# Mutating an antibody Fv against translation initiation factor IF-1

The surface this antibody covers on translation initiation factor IF-1 is made of several strands, their neighboring loops and a short helical stretch. It mixes lysines and arginines with tyrosines and aliphatic side chains.

Target sequence: MKGNRKRKRKDITRENTRQESLESTKDSAIRVPGIALESLPGNLFTVELTENGHKVVAYLAGKMMKHKIWVLPGDQVTVELSPYDLSRGRIIWRKPEK

Starting Fv: VH: QVQLQESGPGLVAPSQSLSITCTVSGFSLTSYGVNWVRQPPGKGLEWLGMIAYNGGTGYNSALKSRLSISKDNSKSQVFLKMNSLHTDDTARYYCARGKFFNFAYWGQGTTVTVSS VL: DIVLTQSPASLSASVGETVTITCRASGNIDNELAWYQQKQGKSPQLLVYYASNLEDGVPSRFSGSGSGTQYSLKINSLQPDDFGSYYCQHDDEYTTFGGGTKLEIK

All structures and effects here are computed, the effects by comparing predicted interfaces, and none is measured. Residues are numbered sequentially along each chain, not by an antibody scheme. Binder residues are marked heavy or light. Each mutant is compared with the baseline, the best design up to that point.

## Light T95D

How is binding affected by light T95D?

Result: Very negatively, in the prediction. Light Thr95, in CDR-L3, hydrogen-bonds to target Lys26. Aspartate might seem a natural partner for lysine, yet it makes no lasting contact. Hydrogen bonds from light Glu32 to target Tyr59 and from light Asp91 to target Tyr84 also vanish. Another acid may disturb this already acidic loop. Threonine stays.

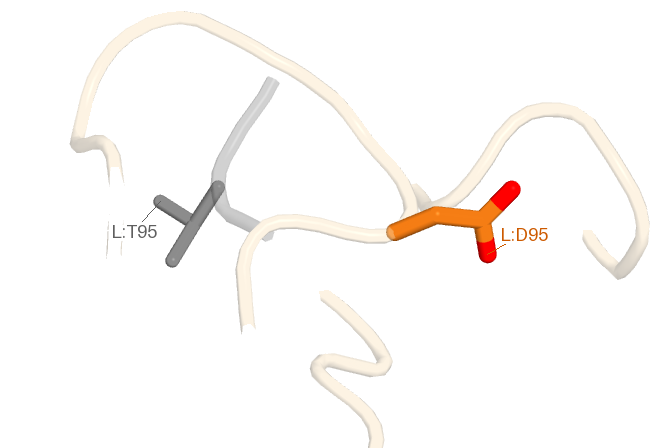
Light T95D, with no target residue near enough to draw; close-ups show old side chains in gray, new ones in orange and target residues in blue. The close-ups each come from a single predicted structure, whose polar contacts are dashed; a bond that most other predictions lack is treated as absent in the text.

## Heavy Y59A

Is heavy Y59A likely to strengthen binding?

Result: No, it is predicted to be neutral. Heavy Tyr59, in CDR-H2, only grazes target Thr25, and alanine makes no steady contact. The ring apparently contributes little, and the baseline is unchanged.

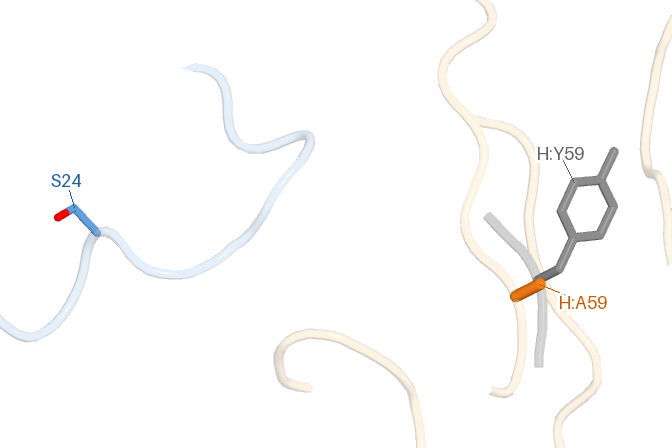
Heavy Y59A beside target Ser24.

## Heavy F101I

How does heavy F101I alter the way the binder recognizes the target?

Result: Predicted recognition worsens sharply. Heavy Phe101, in CDR-H3, lies against target Tyr59, Leu81, Ser82, Pro83, Gly89 and Arg90. With isoleucine, the complex cannot be modeled reliably. A shorter, branched side chain probably cannot replace the flat ring, so the mutation is dropped.

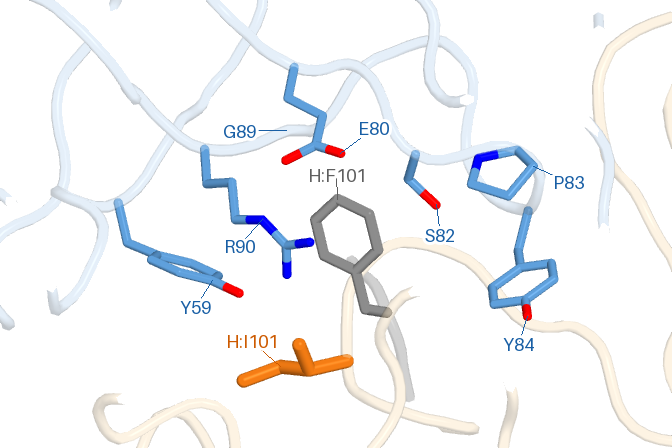
Heavy F101I among target Tyr59, Ser82, Pro83, Tyr84 and Arg90.

## Heavy N35M

Will the target be bound less tightly after heavy N35M?

Result: No, it is predicted to be bound more tightly. Heavy Asn35, in CDR-H1, touches target Tyr84. Methionine makes no steady target contact, but heavy Phe103 now meets that tyrosine. The benefit may be indirect, with the nonpolar side chain rearranging the packing around Tyr84. This mutant becomes the baseline.

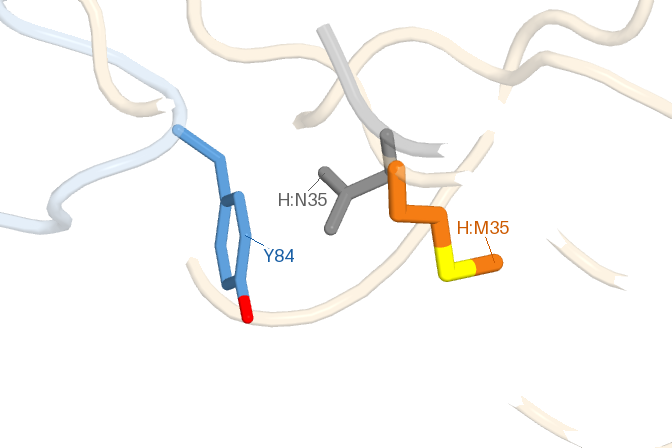
Heavy N35M near target Tyr84.

## Heavy F101I with heavy Met35 in place

How is binding affected by heavy F101I on this baseline?

Result: The predicted effect is again strongly negative. Isoleucine only brushes target Tyr59, Ser82 and Tyr84, and the binder sits differently. Neighboring heavy Phe100 loses its backbone hydrogen bond to target Asp85. Being hydrophobic is apparently not enough here, and phenylalanine stays.

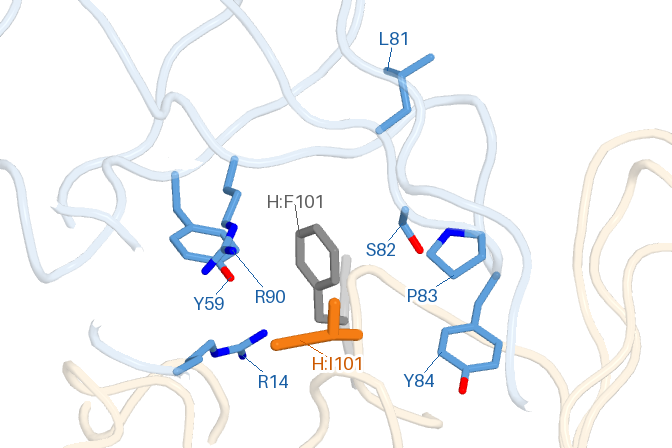
Heavy F101I with target Tyr59, Leu81, Ser82, Pro83, Tyr84 and Arg90.

## Heavy F100Y

Is heavy F100Y likely to strengthen binding?

Result: No, it probably weakens it greatly. Heavy Phe100, in CDR-H3, rests against target Val57, Tyr59 and Arg88, while its backbone hydrogen-bonds to Ser82 and Asp85. Tyrosine keeps these contacts and adds a hydrogen bond to Arg88. However, the binder moves, and heavy Lys99 and Phe101 lose packing against target Arg88 and Leu81, respectively. Accommodating a polar tip seems to cost more than the bond returns, so the mutant is discarded.

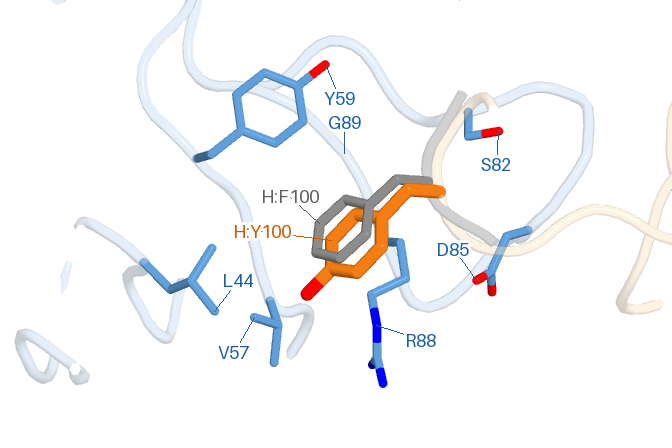
Heavy F100Y among target Leu44, Val57, Tyr59 and Arg88.

## Heavy G56A

How does heavy G56A alter recognition of the target?

Result: Predicted recognition is essentially unchanged. Heavy Gly56, in CDR-H2, has no steady target contact. Alanine's methyl group reaches target Ser24 and the binder repositions, without any net gain. The baseline keeps glycine.

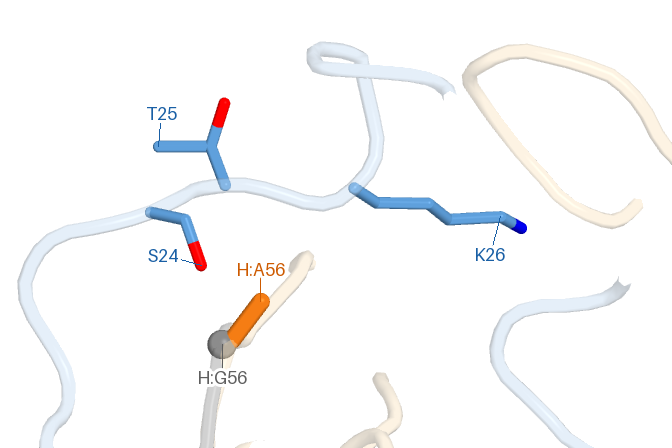
Heavy G56A near target Ser24, Thr25 and Lys26.

## Heavy F101E

Will the target be bound less tightly after heavy F101E?

Result: Yes, far less tightly, according to the model. Glutamate trades the ring's broad packing for a hydrogen bond to target Tyr59 and forms no salt bridge with nearby Arg90. The binder shifts, and heavy Phe100 loses its backbone bond to target Asp85. Like isoleucine, glutamate probably leaves the site underfilled, and it is not kept.

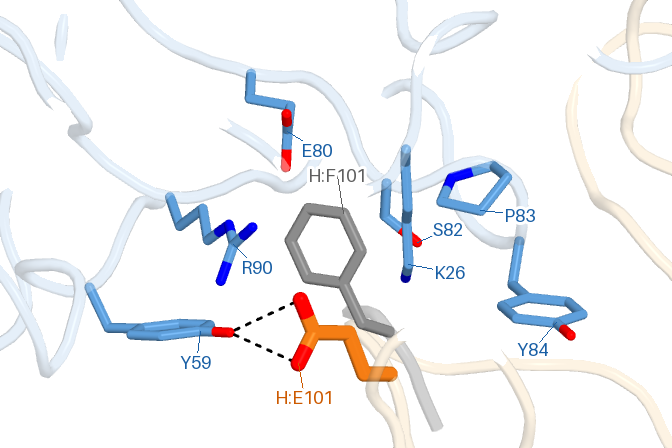
Heavy F101E with target Tyr59, Glu80, Pro83, Tyr84 and Arg90.

## Heavy G33P

How is binding affected by heavy G33P?

Result: The prediction is strongly negative. Heavy Gly33, in CDR-H1, makes a backbone-to-backbone hydrogen bond with target Tyr84. The proline mutant yields no dependable binding arrangement. Proline adds bulk, restricts the backbone and lacks an amide hydrogen, any of which could spoil so close an approach. Glycine stays.

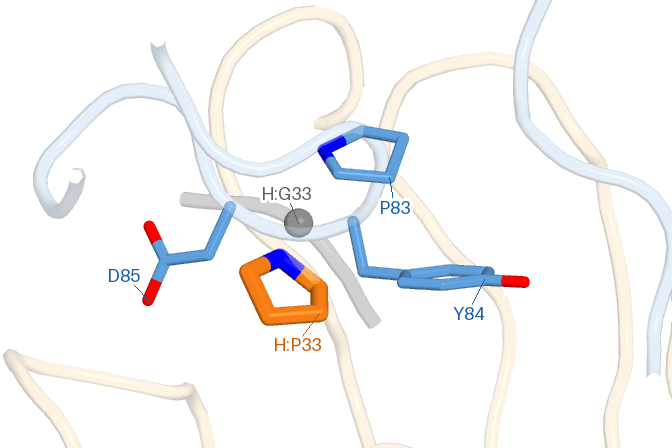
Heavy G33P next to target Pro83, Tyr84 and Asp85.

## Light E32D

Is light E32D likely to strengthen binding?

Result: No, it is probably neutral. Light Glu32, in CDR-L1, forms a salt bridge with target Arg90 and a hydrogen bond with Tyr59, lying against both. The shorter aspartate keeps only the salt bridge. As the binder resettles, light Tyr49 meets target Tyr59, perhaps compensating. The baseline retains glutamate.

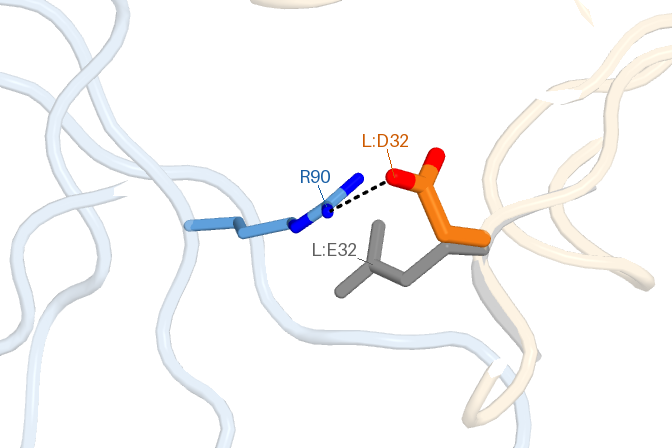
Light E32D beside target Arg90.

## Heavy G33S

How does heavy G33S alter the way the binder recognizes the target?

Result: Recognition is predicted to worsen greatly. The model finds no trustworthy placement for this mutant. Unlike proline, serine keeps the amide hydrogen, so the shared problem is more likely crowding near target Tyr84 or a backbone shape that needs glycine. The mutation is dropped.

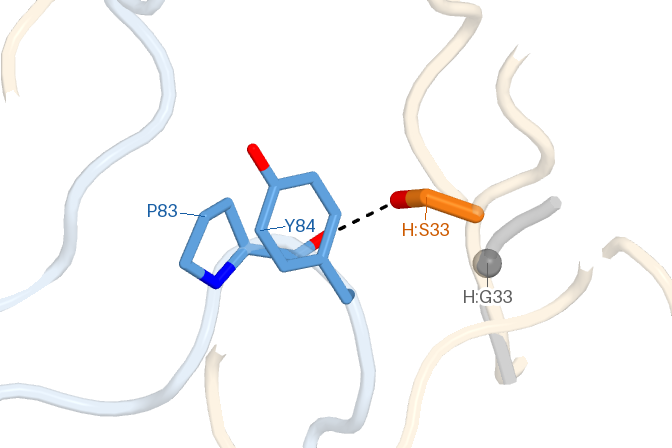
Heavy G33S next to target Pro83 and Tyr84.

## Heavy M50Y

Will the target be bound less tightly after heavy M50Y?

Result: No, the model expects tighter binding. Heavy Met50, in CDR-H2, contacts target Lys26, Pro83 and Tyr84. Tyrosine keeps Lys26 and Tyr84 but gives up Pro83, so the contacts alone do not explain the gain. A rigid aromatic ring may fit better against the lysine chain and the target's ring. This mutant becomes the baseline.

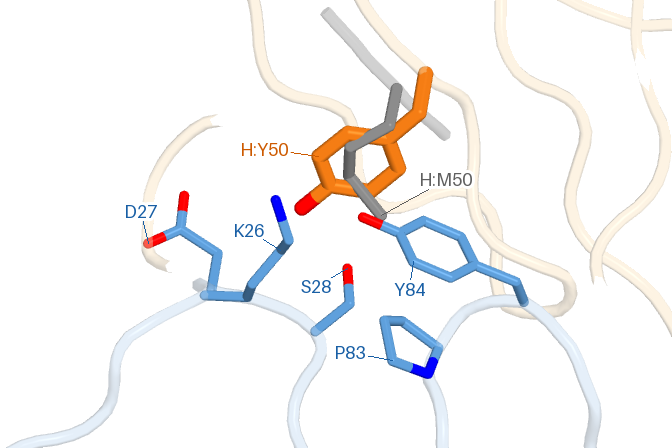
Heavy M50Y with target Lys26, Pro83 and Tyr84.

## Heavy F100E

How is binding affected by heavy F100E?

Result: Very negatively, as modeled. Glutamate keeps the backbone hydrogen bonds and gains a salt bridge with target Arg88. It loses the ring's contacts with target Val57, Tyr59 and, in this baseline, Leu44. Together with the tyrosine mutant, this suggests that the site prefers a wholly nonpolar ring to a polar partner for Arg88. Phenylalanine stays.

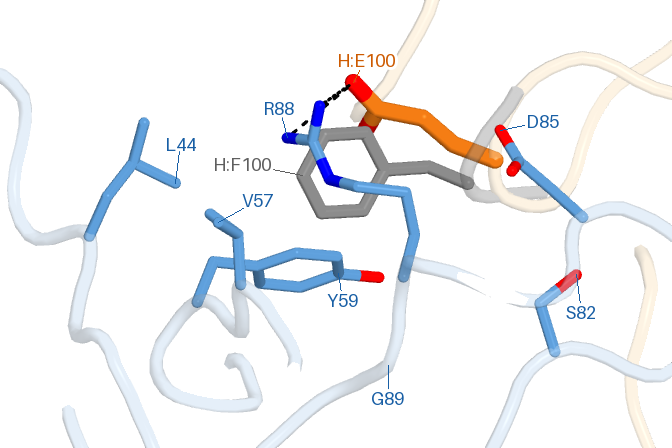
Heavy F100E among target Leu44, Val57, Tyr59 and Arg88.

## Light D91W

Is light D91W likely to strengthen binding?

Result: No, it probably weakens it. Light Asp91, in CDR-L3, forms a salt bridge with target Lys26 and a hydrogen bond with Tyr84. Tryptophan abandons both and bonds to target Tyr59 instead. A new salt bridge from light Asp92 to target Arg90 apparently does not make up the difference. The baseline keeps aspartate.

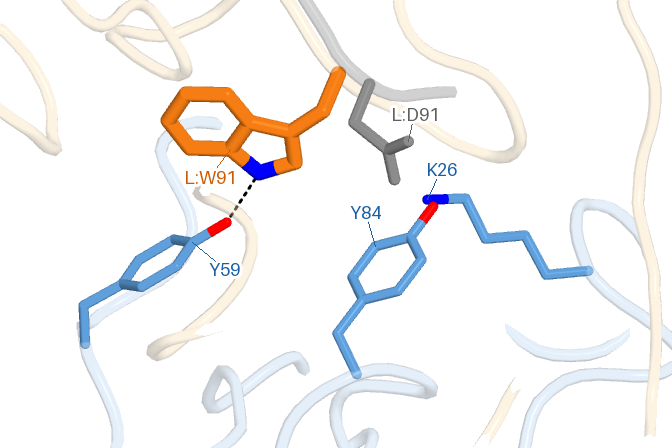
Light D91W with target Lys26, Tyr59 and Tyr84.

## Heavy K99R

How does heavy K99R alter recognition of the target?

Result: Modeled recognition worsens sharply. Heavy Lys99, in CDR-H3, lies against target Arg88 despite their like charges. Arginine loses that contact and only skims target Asp85. Its broader head may fit poorly, though the contacts do not fully explain so large a loss. Lysine stays.

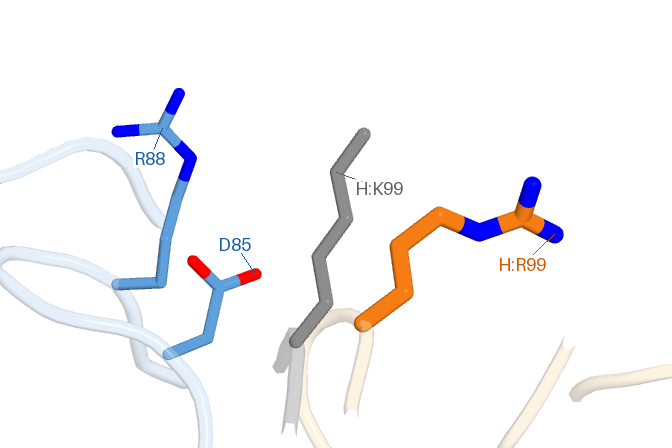
Heavy K99R near target Asp85 and Arg88.

## Heavy F101W

Will the target be bound less tightly after heavy F101W?

Result: No, more tightly, by prediction. Tryptophan keeps phenylalanine's contacts with target Tyr59, Leu81, Ser82, Pro83, Gly89 and Arg90, and also reaches Glu80 and Tyr84. The larger ring system probably fills the site more completely, which fits the losses seen with isoleucine and glutamate. This mutant becomes the baseline.

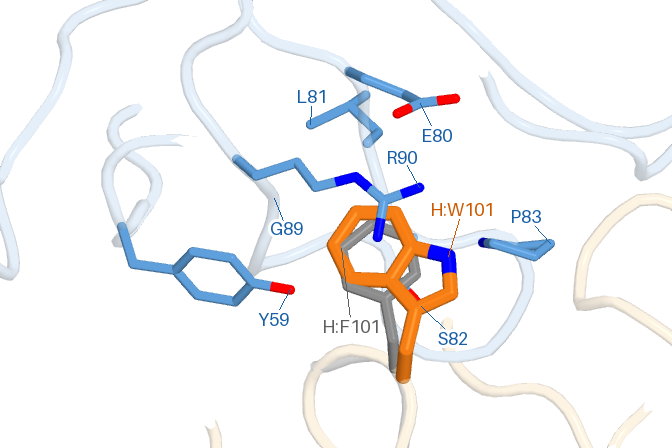
Heavy F101W among target Tyr59, Glu80, Leu81, Pro83 and Arg90.

## Heavy N54V

How is binding affected by heavy N54V?

Result: It isn't, really, in the prediction. In CDR-H2, asparagine and valine alike only graze target Ser28 and Ile30. Polarity probably matters little with so little contact, and the baseline is unchanged.

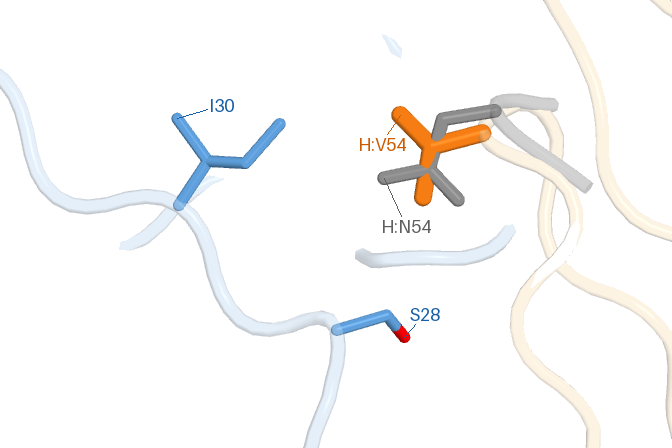
Heavy N54V near target Ser28 and Ile30.

## Light D30E

Is light D30E likely to strengthen binding?

Result: No, it is expected to be neutral. Light Asp30, in CDR-L1, touches Gly62 and Lys63 in the target's helix. Glutamate does the same, and its extra length yields no salt bridge. Aspartate stays.

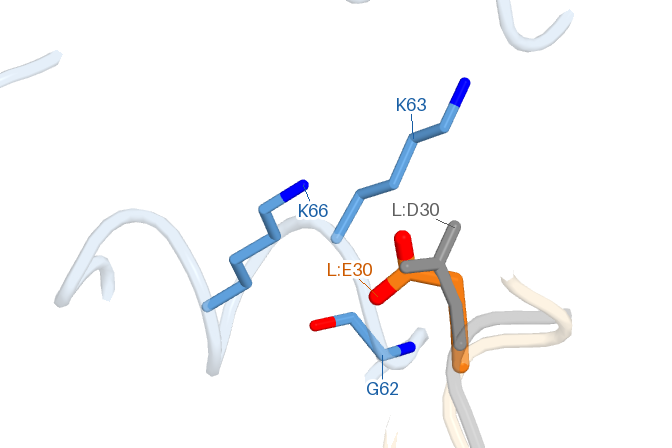
Light D30E beside target Gly62, Lys63 and Lys66.

## What this target wants from a binder

The best design carries heavy N35M/M50Y/F101W and is predicted to bind far better than the starting Fv.

Final Fv: VH: QVQLQESGPGLVAPSQSLSITCTVSGFSLTSYGVMWVRQPPGKGLEWLGYIAYNGGTGYNSALKSRLSISKDNSKSQVFLKMNSLHTDDTARYYCARGKFWNFAYWGQGTTVTVSS VL: DIVLTQSPASLSASVGETVTITCRASGNIDNELAWYQQKQGKSPQLLVYYASNLEDGVPSRFSGSGSGTQYSLKINSLQPDDFGSYYCQHDDEYTTFGGGTKLEIK

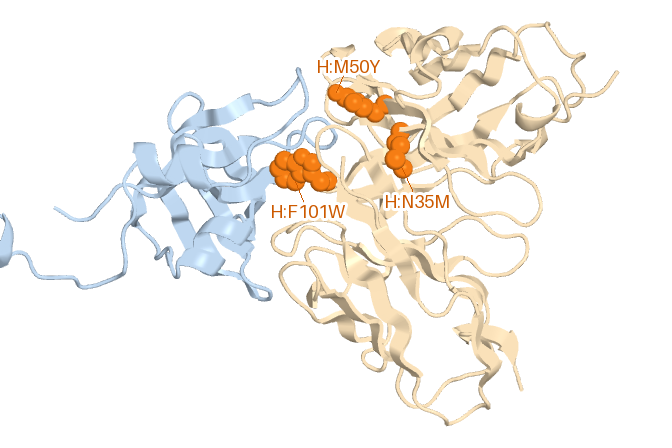
The whole final complex, with the target in pale blue, the binder in pale orange and side chains that differ from the start as orange spheres.

The predictions favor an aromatic center in CDR-H3. Heavy position 101 does best with a large ring, tryptophan, spanning target Tyr59, the stretch from Glu80 to Tyr84, and Arg90. Heavy position 100 favors phenylalanine against target Val57, Tyr59 and Arg88, with lysine before it at 99.

Around target Tyr84, the predictions favor heavy Gly33 for close backbone contact, heavy Met35 as nonpolar support and heavy Tyr50, which also meets target Lys26. On the light chain, they favor Asp91 and Thr95 near that lysine, while either acid at position 32 pairs with target Arg90. The mutations at heavy 54, 56 and 59 and light 30 make little predicted difference.

The predictions argue against adding a side chain at heavy 33, shrinking heavy 101, making heavy 100 polar or swapping heavy Lys99 for arginine. They also disfavor adding acids merely because a basic residue is near: on this surface, a new salt bridge or hydrogen bond does not appear to repay lost packing.